Side-chain substitutions in a minibinder against a pyridoxamine 5'-phosphate oxidase family protein

The target is a pyridoxamine 5'-phosphate oxidase family protein from unclassified Chloroflexota.

Target sequence: MLDKLYDQVVACLAAHRTCVISVASPEGGQAALVRYRNRGLEVDCLLPRWSDVVYYLQQDPRVSLVVQEEEGRLRWLRGWGLAQIVSRPDWDGWALGNNAGATLQDLYVVVRVVLRRVDLLDEEQGWGVLGTWERSKADGA

Starting binder sequence: MSNSEKKMIEIAKNPEAKKEYFEYELELIELNANKANYSPEERELIKELIRALYKEMDLAKAAEILKKLQ

Folding the sequences together gives this model.
Amino acid sequence: MLDKLYDQVVACLAAHRTCVISVASPEGGQAALVRYRNRGLEVDCLLPRWSDVVYYLQQDPRVSLVVQEEEGRLRWLRGWGLAQIVSRPDWDGWALGNNAGATLQDLYVVVRVVLRRVDLLDEEQGWGVLGTWERSKADGA
Amino acid sequence: MSNSEKKMIEIAKNPEAKKEYFEYELELIELNANKANYSPEERELIKELIRALYKEMDLAKAAEILKKLQ
């Protein structure tokens, strides 16, 4: 029933390669511009191991993502979800090869964000939020 | 929205600022690569790897570089 909005959200995520990930810290939010891949609303972000975002998400896993058009397009996406460090990243899924893992694990972690709410904005269609997708009622809990 | 998030969004919108951001990340990675005992040649390959991953968005090139680092 909400297939159109879900499909638009997933298409927006799949059309881009970088996002801004933000997490809470005692001094306010911490944010980083990161490369990602998505599989539906699971968003795997590639972060440097020394990142403040990696440090603070381990204390409070609530994060937000912003996907912004780079070429001045008027569509963008803001999502909220829970983050988890992936213990055994699938580097073949990143198309980086089986042998890549040792070098990449020295330098990076993969943070998986499971989005629970997404606002899709498209200023060409009108100002403000075009639609909001939420996971919460799908499971009848 | 935090000041850090606003700053990163402004960087993401601006191609030249985004380029500078990723060059700064290369400097931090080089500093941290010293702890992993990489040779000077390997450090140059790591810089090229990060450029391919974040600046050029060229996964095939990144995969070629990673083969050289193993």
């Amino acid at each position: 029933m909400l297939d159109k909005l879900y499909d638009q959200v997933v298409a927006c995520l799949a059309a881009h390669r970088t996002c801004v990930i933000s997490v809470a810290s005692p001094e306010g939010g911490q944010a980083a511009l990161v490369r990602y891949r998505n599989r539906g609303l699971e968003v795997d972000c590639l972060l440097p191991r020394w990142s403040d975002v990696v440090y603070y998400l381990q204390q409070d896993p609530r994060v937000s993502l912003v996907v912004q058009e780079e070429e001045g397009r008027l569509r963008w996406l803001r999502g909220w979800g829970l983050a988890q460090i992936v213990s055994r990243p699938d580097w073949d899924g990143w198309a980086l090869g089986n042998n890549a893992g040792a070098t990449l694990q020295d330098l990076y972690v993969v943070v998986r964000v499971v989005l629970r709410r997404v606002d899709l904005l498209d200023e060409e269609q009108g100002w403000g939020v075009l639609g909001t997708w939420e996971r919460s009622k799908a499971d009848g809990a | 929205m935090s000041n850090s998030e606003k700053k990163m969004i402004e960087i993401a919108k601006n191609p030249e600022a985004k380029k500078e951001y990723f060059e700064y990340e290369l400097e931090l990675i080089e500093l941290n690569a010293n702890k992993a005992n990489y040779s000077p040649e390997e450090r140059e390959l790591i810089k090229e790897l990060i450029r391919a991953l974040y600046k050029e968005m060229d996964l095939a090139k990144a995969a070629e570089i990673l083969k050289k680092l193993q």

All structures and binding outcomes here come from computed models of the complex, not from measurements.

The first variant is Glu25Phe + Gln70Met, and its predicted binding is weaker than that of the starting design. Beforehand, binder Glu25, in helix 2, only grazes target Pro48, while Gln70, at the C-terminus, hydrogen-bonds to target Asn99. Methionine cannot make a comparable bond, but the variant has no reliable placement on the target, and neither substitution can be singled out. The starting design remains the running best.

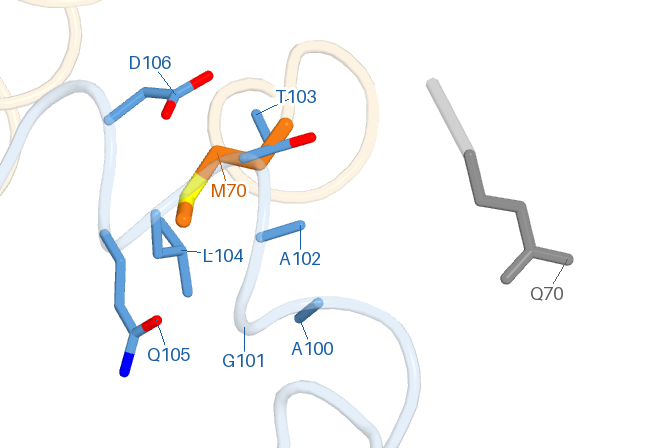
Gln70Met overlaid on the earlier pose near target Ala100, Thr103 and Leu104, with the old side chain gray, the new one orange and target residues blue. In every panel, a dashed line is a polar contact in that particular model; a bond that most other predictions lack is treated as absent in the text.

Tyr21Met leaves predicted affinity about the same. In binder helix 2, the tyrosine lies against target Leu33 and hydrogen-bonds to its backbone. Methionine loses that bond and settles against target Ala31 and Ala32, while binder Ile9 and Lys13 reach target Trp76. New packing may offset what is lost. The substitution is not kept.

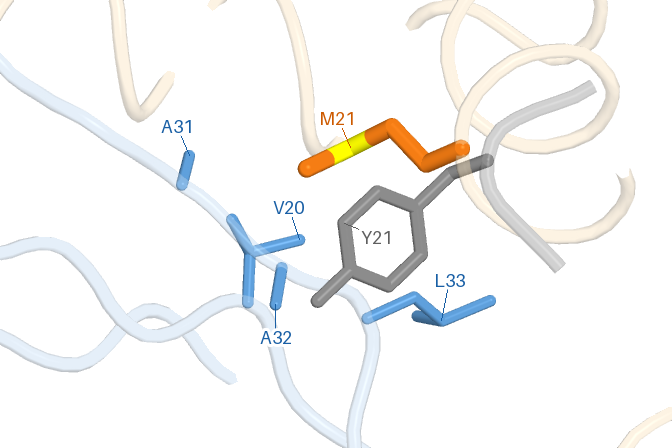
Tyr21Met beside target Ala31, Ala32 and Leu33, with the old binder overlaid on the new pose.

With Lys18Ile, computed binding is essentially unchanged. The lysine, also in helix 2, hydrogen-bonds to target Thr18 and rests on target Leu33, whereas isoleucine only brushes Leu33. The binder shifts, bringing its Met8 against target Ser22, Ser64 and Leu65. The lysine's bond therefore seems dispensable in this design, but the running best stays as it is.

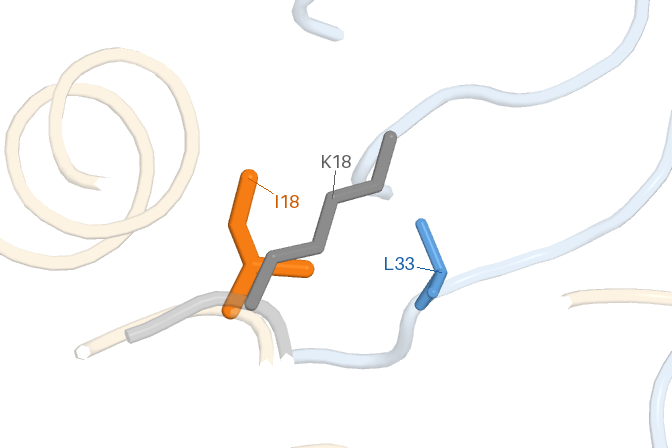
Lys18Ile near target Leu33, with the old binder overlaid on the new pose.

Lys18Glu makes a poorer predicted binder and is dropped. Its position on the target is uncertain, so no new contacts can be described. Since isoleucine is tolerated, losing the bond to target Thr18 is an unlikely explanation by itself. A negative charge may be unwelcome near target Glu70.

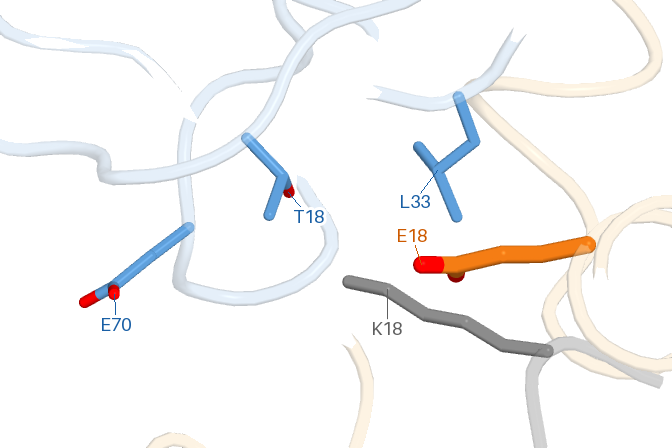
Lys18Glu with target Thr18, Leu33 and Glu70.

For Ala12Arg + Ile50Leu, predicted affinity falls. Binder Ala12, in helix 1, sits lightly against target Val20, Leu33 and Glu70, and binder Ile50, in helix 3, meets target Tyr108. Arginine could crowd the space around the small alanine, or leucine's different branching could fit less well. The model gives no dependable arrangement to decide between these, and both substitutions are discarded.

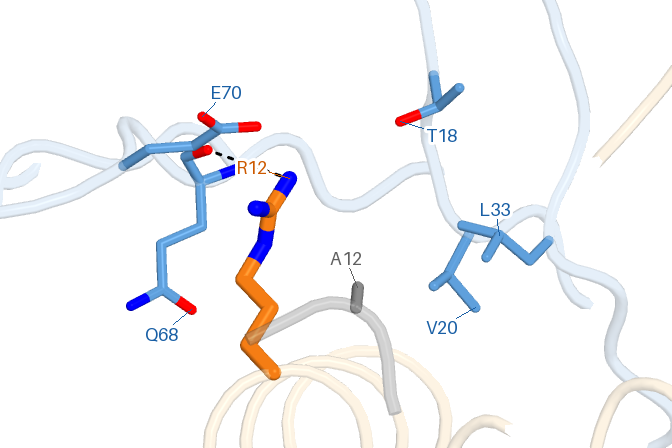
Ala12Arg among target Thr18, Val20, Leu33, Gln68 and Glu70.

Ser4Ala + Glu42Gln improves the modelled interface. At the start of binder helix 1, alanine retains the serine's contact with target Gln30 but gives up its hydrogen bond to the backbone of target Ala31. Binder Met8 also gains contact with target Leu33. Position 42, in helix 3, has no lasting contact with the target as either residue. Alanine may steady the helix, and removing a negative charge may help from a distance, but the effects cannot be separated. This variant becomes the running best.

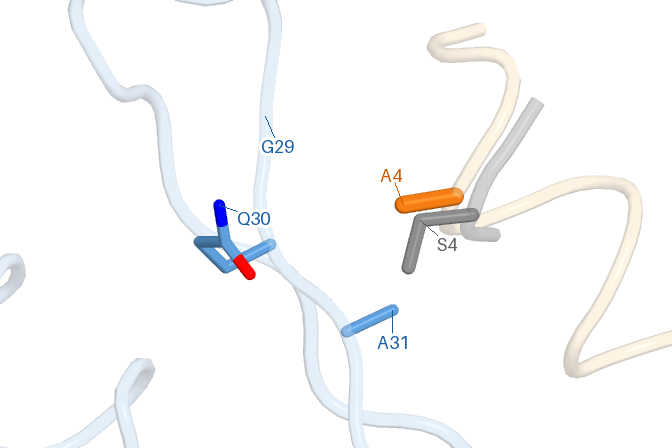
Ser4Ala beside target Gly29, Gln30 and Ala31.

When Tyr21Met is made in this new background, computed binding goes down sharply. The tyrosine's ring contact and backbone hydrogen bond at target Leu33 are removed as before, but now no convincing docked arrangement emerges. The contacts do not explain the difference, which warns that a substitution tolerated in one design may be costly in a close relative. Tyr21 stays.

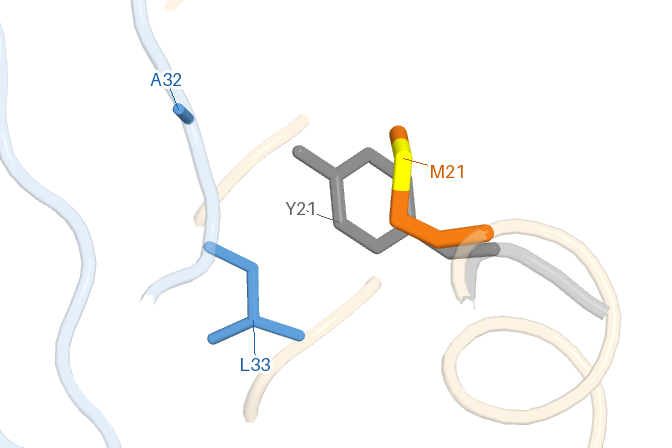
Tyr21Met overlaid on the earlier pose beside target Ala32 and Leu33.

Leu59Phe gives weaker predicted binding. The leucine, in binder helix 4, touches target Arg35 and Ala95. Phenylalanine keeps these partners and adds target Leu96, so the contacts alone do not account for the decline. The rigid ring may be harder to accommodate, and leucine is retained.

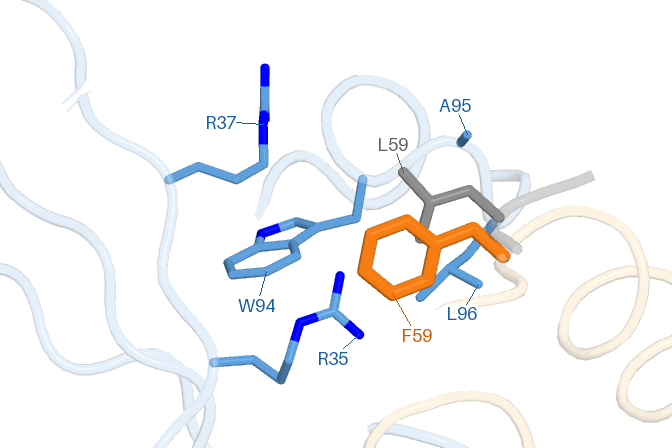
Leu59Phe with target Arg35, Ala95 and Leu96.

With Met57Gly, predicted affinity rises markedly. The methionine, in the loop between binder helices 3 and 4, leans on target Arg35, whereas glycine makes no persistent contact. The binder shifts: its Phe22 now reaches Arg35, its Ile11 meets target Leu33 and its Ser2 meets target Gly29, although its Glu5 loses a hydrogen bond to target Ser64. Removing a bulky side chain, or freeing the loop, plausibly lets the helices seat better. Gly57 joins the running best.

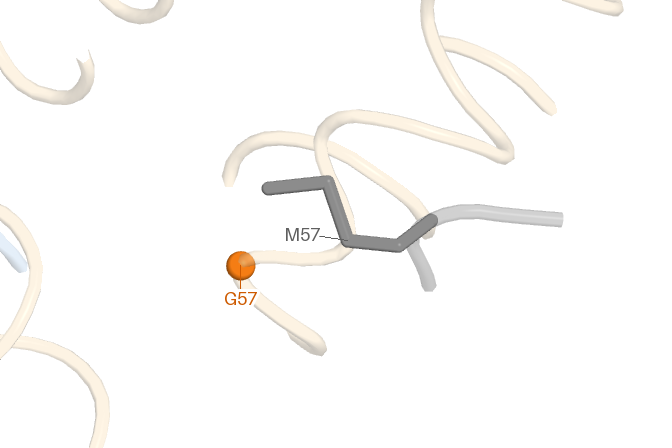
Met57Gly with the old binder overlaid on the new pose, where no target residue is close enough to be drawn.

Lys13Arg yields a better predicted binder. In helix 1, the lysine simply lies against target Gln68. Arginine keeps that contact, hydrogen-bonds to Gln68 and forms a salt bridge with target Glu123, probably because its broad guanidinium group can serve both partners. Elsewhere, binder Asn32 gains a hydrogen bond to target Asp106, and binder Glu25 trades its bond to target Tyr108 for contact with target Arg35. Arg13 is carried forward.

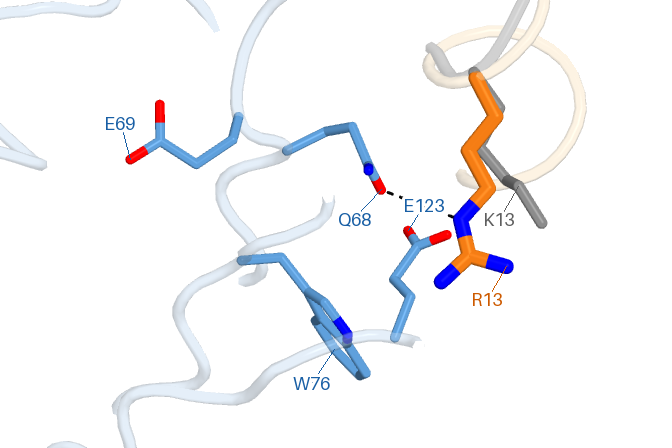
Lys13Arg with target Gln68, Glu69, Trp76 and Glu123.

After Leu26Tyr, the modelled interface deteriorates severely. The leucine, in binder helix 2, makes a hydrophobic contact with Leu96 in a target loop, and tyrosine finds no stable partner on the target. The binder moves, and its helix 1 loses the Glu5 bond to target Ser22 and the Met8 contact with target Leu33. The large, polar-tipped ring seems a poor fit, so Leu26 remains.

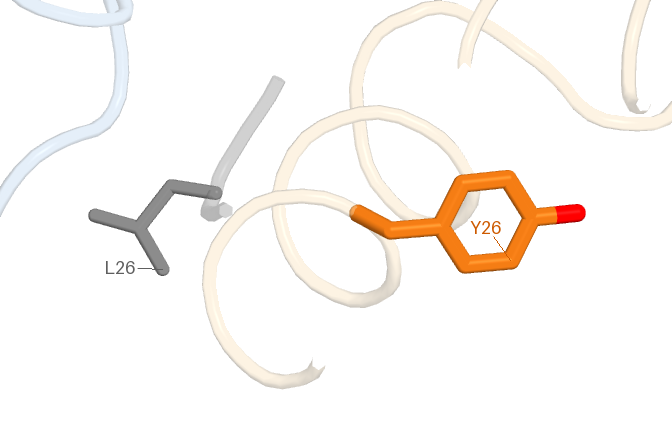
Leu26Tyr with the old binder overlaid on the new pose and no target residue near enough to be drawn.

Lys18Leu + Leu26Met has much weaker predicted binding and is set aside. Binder Leu18 touches target Leu33 in place of the lysine's hydrogen bond to target Thr18, while Met26 preserves the contact with target Leu96. Binder Ala12, Glu25 and Leu28 lose their packing against target Leu33, Arg35 and Leu107, respectively. Either substitution could be responsible, and the earlier tolerance of isoleucine at position 18 may not extend to this background.

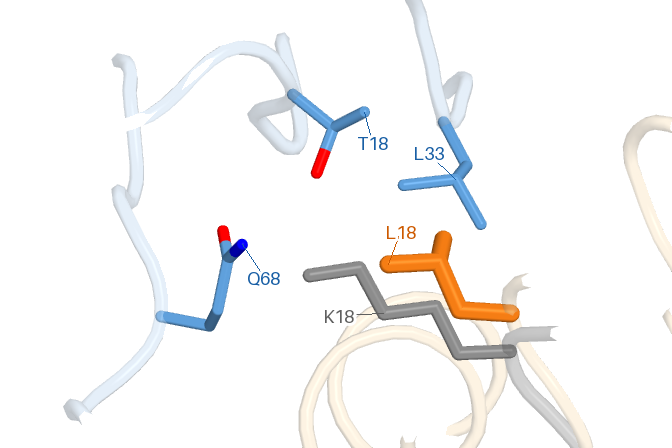
Lys18Leu near target Thr18, Leu33 and Gln68.

Met8Val sends computed binding far down. From binder helix 1, the methionine spreads across target Val20, Ala31, Ala32 and Leu33, a hydrophobic patch on the strands. With valine the binder docks differently, and the side chain meets target Val20, Ile21, Leu65 and Val66. A short, branched residue probably cannot span the original patch, and it is also less suited to a helix. Methionine is kept.

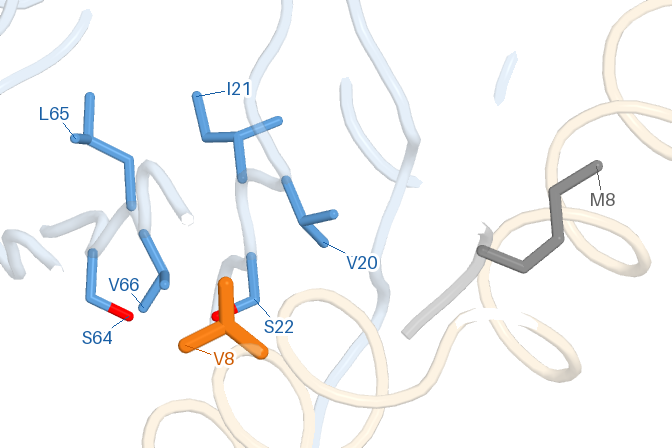
Met8Val near target Val20, Ile21, Leu65 and Val66, with the old binder overlaid on the new pose.

Phe22Leu + Tyr54Asp lowers predicted affinity. Binder Phe22, in helix 2, covers target Thr18, Leu33, Val34 and Arg35, of which leucine reaches only Thr18 and Arg35. Binder Tyr54, in helix 3, rests on target Pro48 and hydrogen-bonds to target Tyr108, while aspartate does neither and merely skims target Ala31. Binder Tyr21 also loses its bond to the Leu33 backbone. The loss of either ring could matter, and neither substitution is adopted.

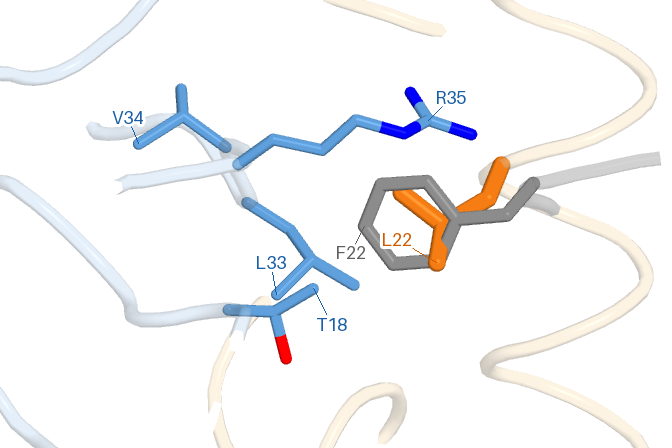
Phe22Leu with target Thr18, Leu33, Val34 and Arg35.

Phe22Glu is a far poorer predicted binder. Glutamate has only a glancing contact with target Thr18 and forms no salt bridge with the nearby target Arg35. The binder shifts, and its Ala12 leaves target Leu33. Here position 22 changes alone, and the result suggests that the site needs a broad nonpolar surface, which would also fit the reduced coverage seen with leucine. Phe22 stays.

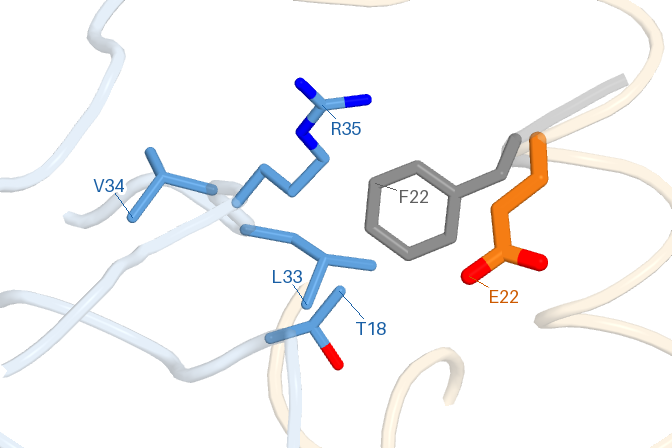
Phe22Glu with target Thr18, Leu33, Val34 and Arg35.

With Ala33Arg, computed binding goes down. The alanine, in binder helix 2, sits against Thr103 on a target helix, whereas arginine makes only faint contact with Thr103 and target Asn99. The neighboring binder Asn32 loses its hydrogen bond to target Asp106. A small side chain probably lets the helices approach closely, and the running best is unchanged.

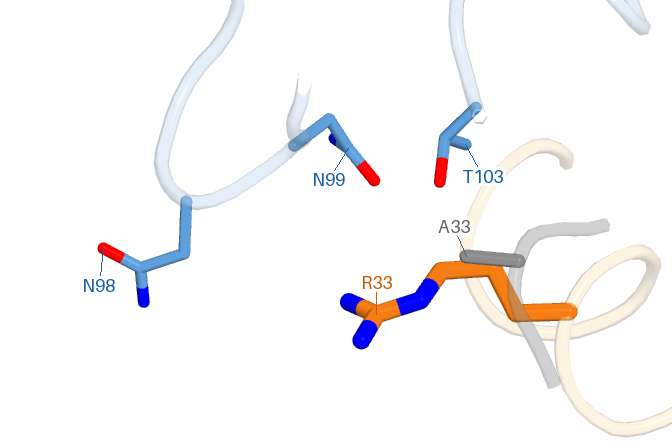
Ala33Arg near target Asn98, Asn99 and Thr103.

Ser2Asn + Asn32Lys causes a steep fall in predicted affinity. Near the binder's N-terminus, Ser2 touches target Gly29, a contact that asparagine does not sustain. In helix 2, Asn32 hydrogen-bonds to target Asp106 and rests on target Leu107. Lysine might be expected to pair with Asp106, but the binder docks in another way and the lysine lies against target Trp50. The loss cannot be assigned to either substitution, and neither is kept.

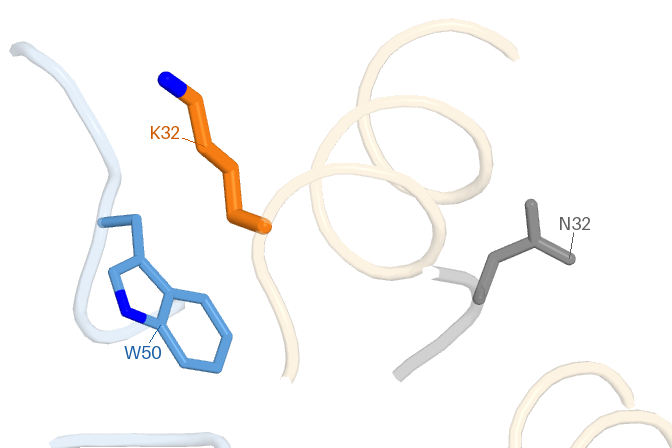
Asn32Lys beside target Trp50, with the old binder overlaid on the new pose.

The best design overall is Ser4Ala + Lys13Arg + Glu42Gln + Met57Gly. Its predicted binding is much stronger than that of the starting design, and its interface is modelled with confidence.

Final binder sequence: MSNAEKKMIEIARNPEAKKEYFEYELELIELNANKANYSPEQRELIKELIRALYKEGDLAKAAEILKKLQ

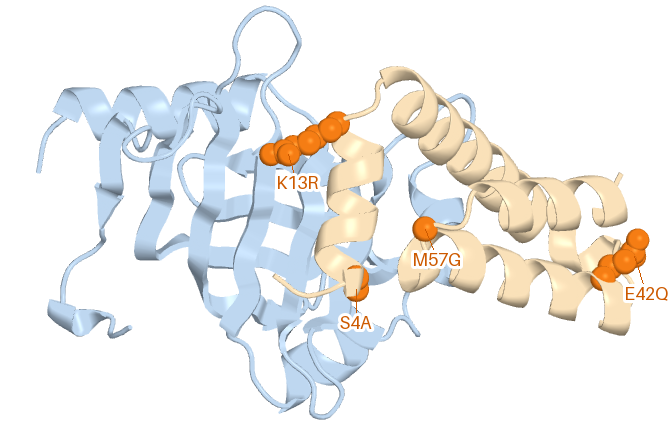
The whole final complex, with the target pale blue, the binder pale orange and side chains that differ from the start as orange spheres.

The predictions favor a binder that covers the target's strands around Val20 and Leu33 with hydrophobic side chains: a long, flexible methionine at binder position 8, phenylalanine at 22, and tyrosine at 21, which also bonds to the Leu33 backbone. At the edge of this patch, they favor arginine at binder position 13, linking target Gln68 and Glu123.

Toward target Leu96 and the helix bearing Thr103, Asp106 and Leu107, the models prefer leucine at binder position 26 and a small alanine at 33. The best design also has binder Asn32 bonded to target Asp106 and binder Tyr54 bonded to target Tyr108, although neither position is tested alone. Glycine is favored over methionine in the binder loop at 57, even without a contact of its own.

The predictions argue against glutamate at binder positions 18 and 22, a short branched residue at 8, aromatic rings at 26 and 59, and arginine at 33. Added bulk or an extra contact does not by itself improve computed binding, so each substitution is best judged by how the whole binder sits afterward.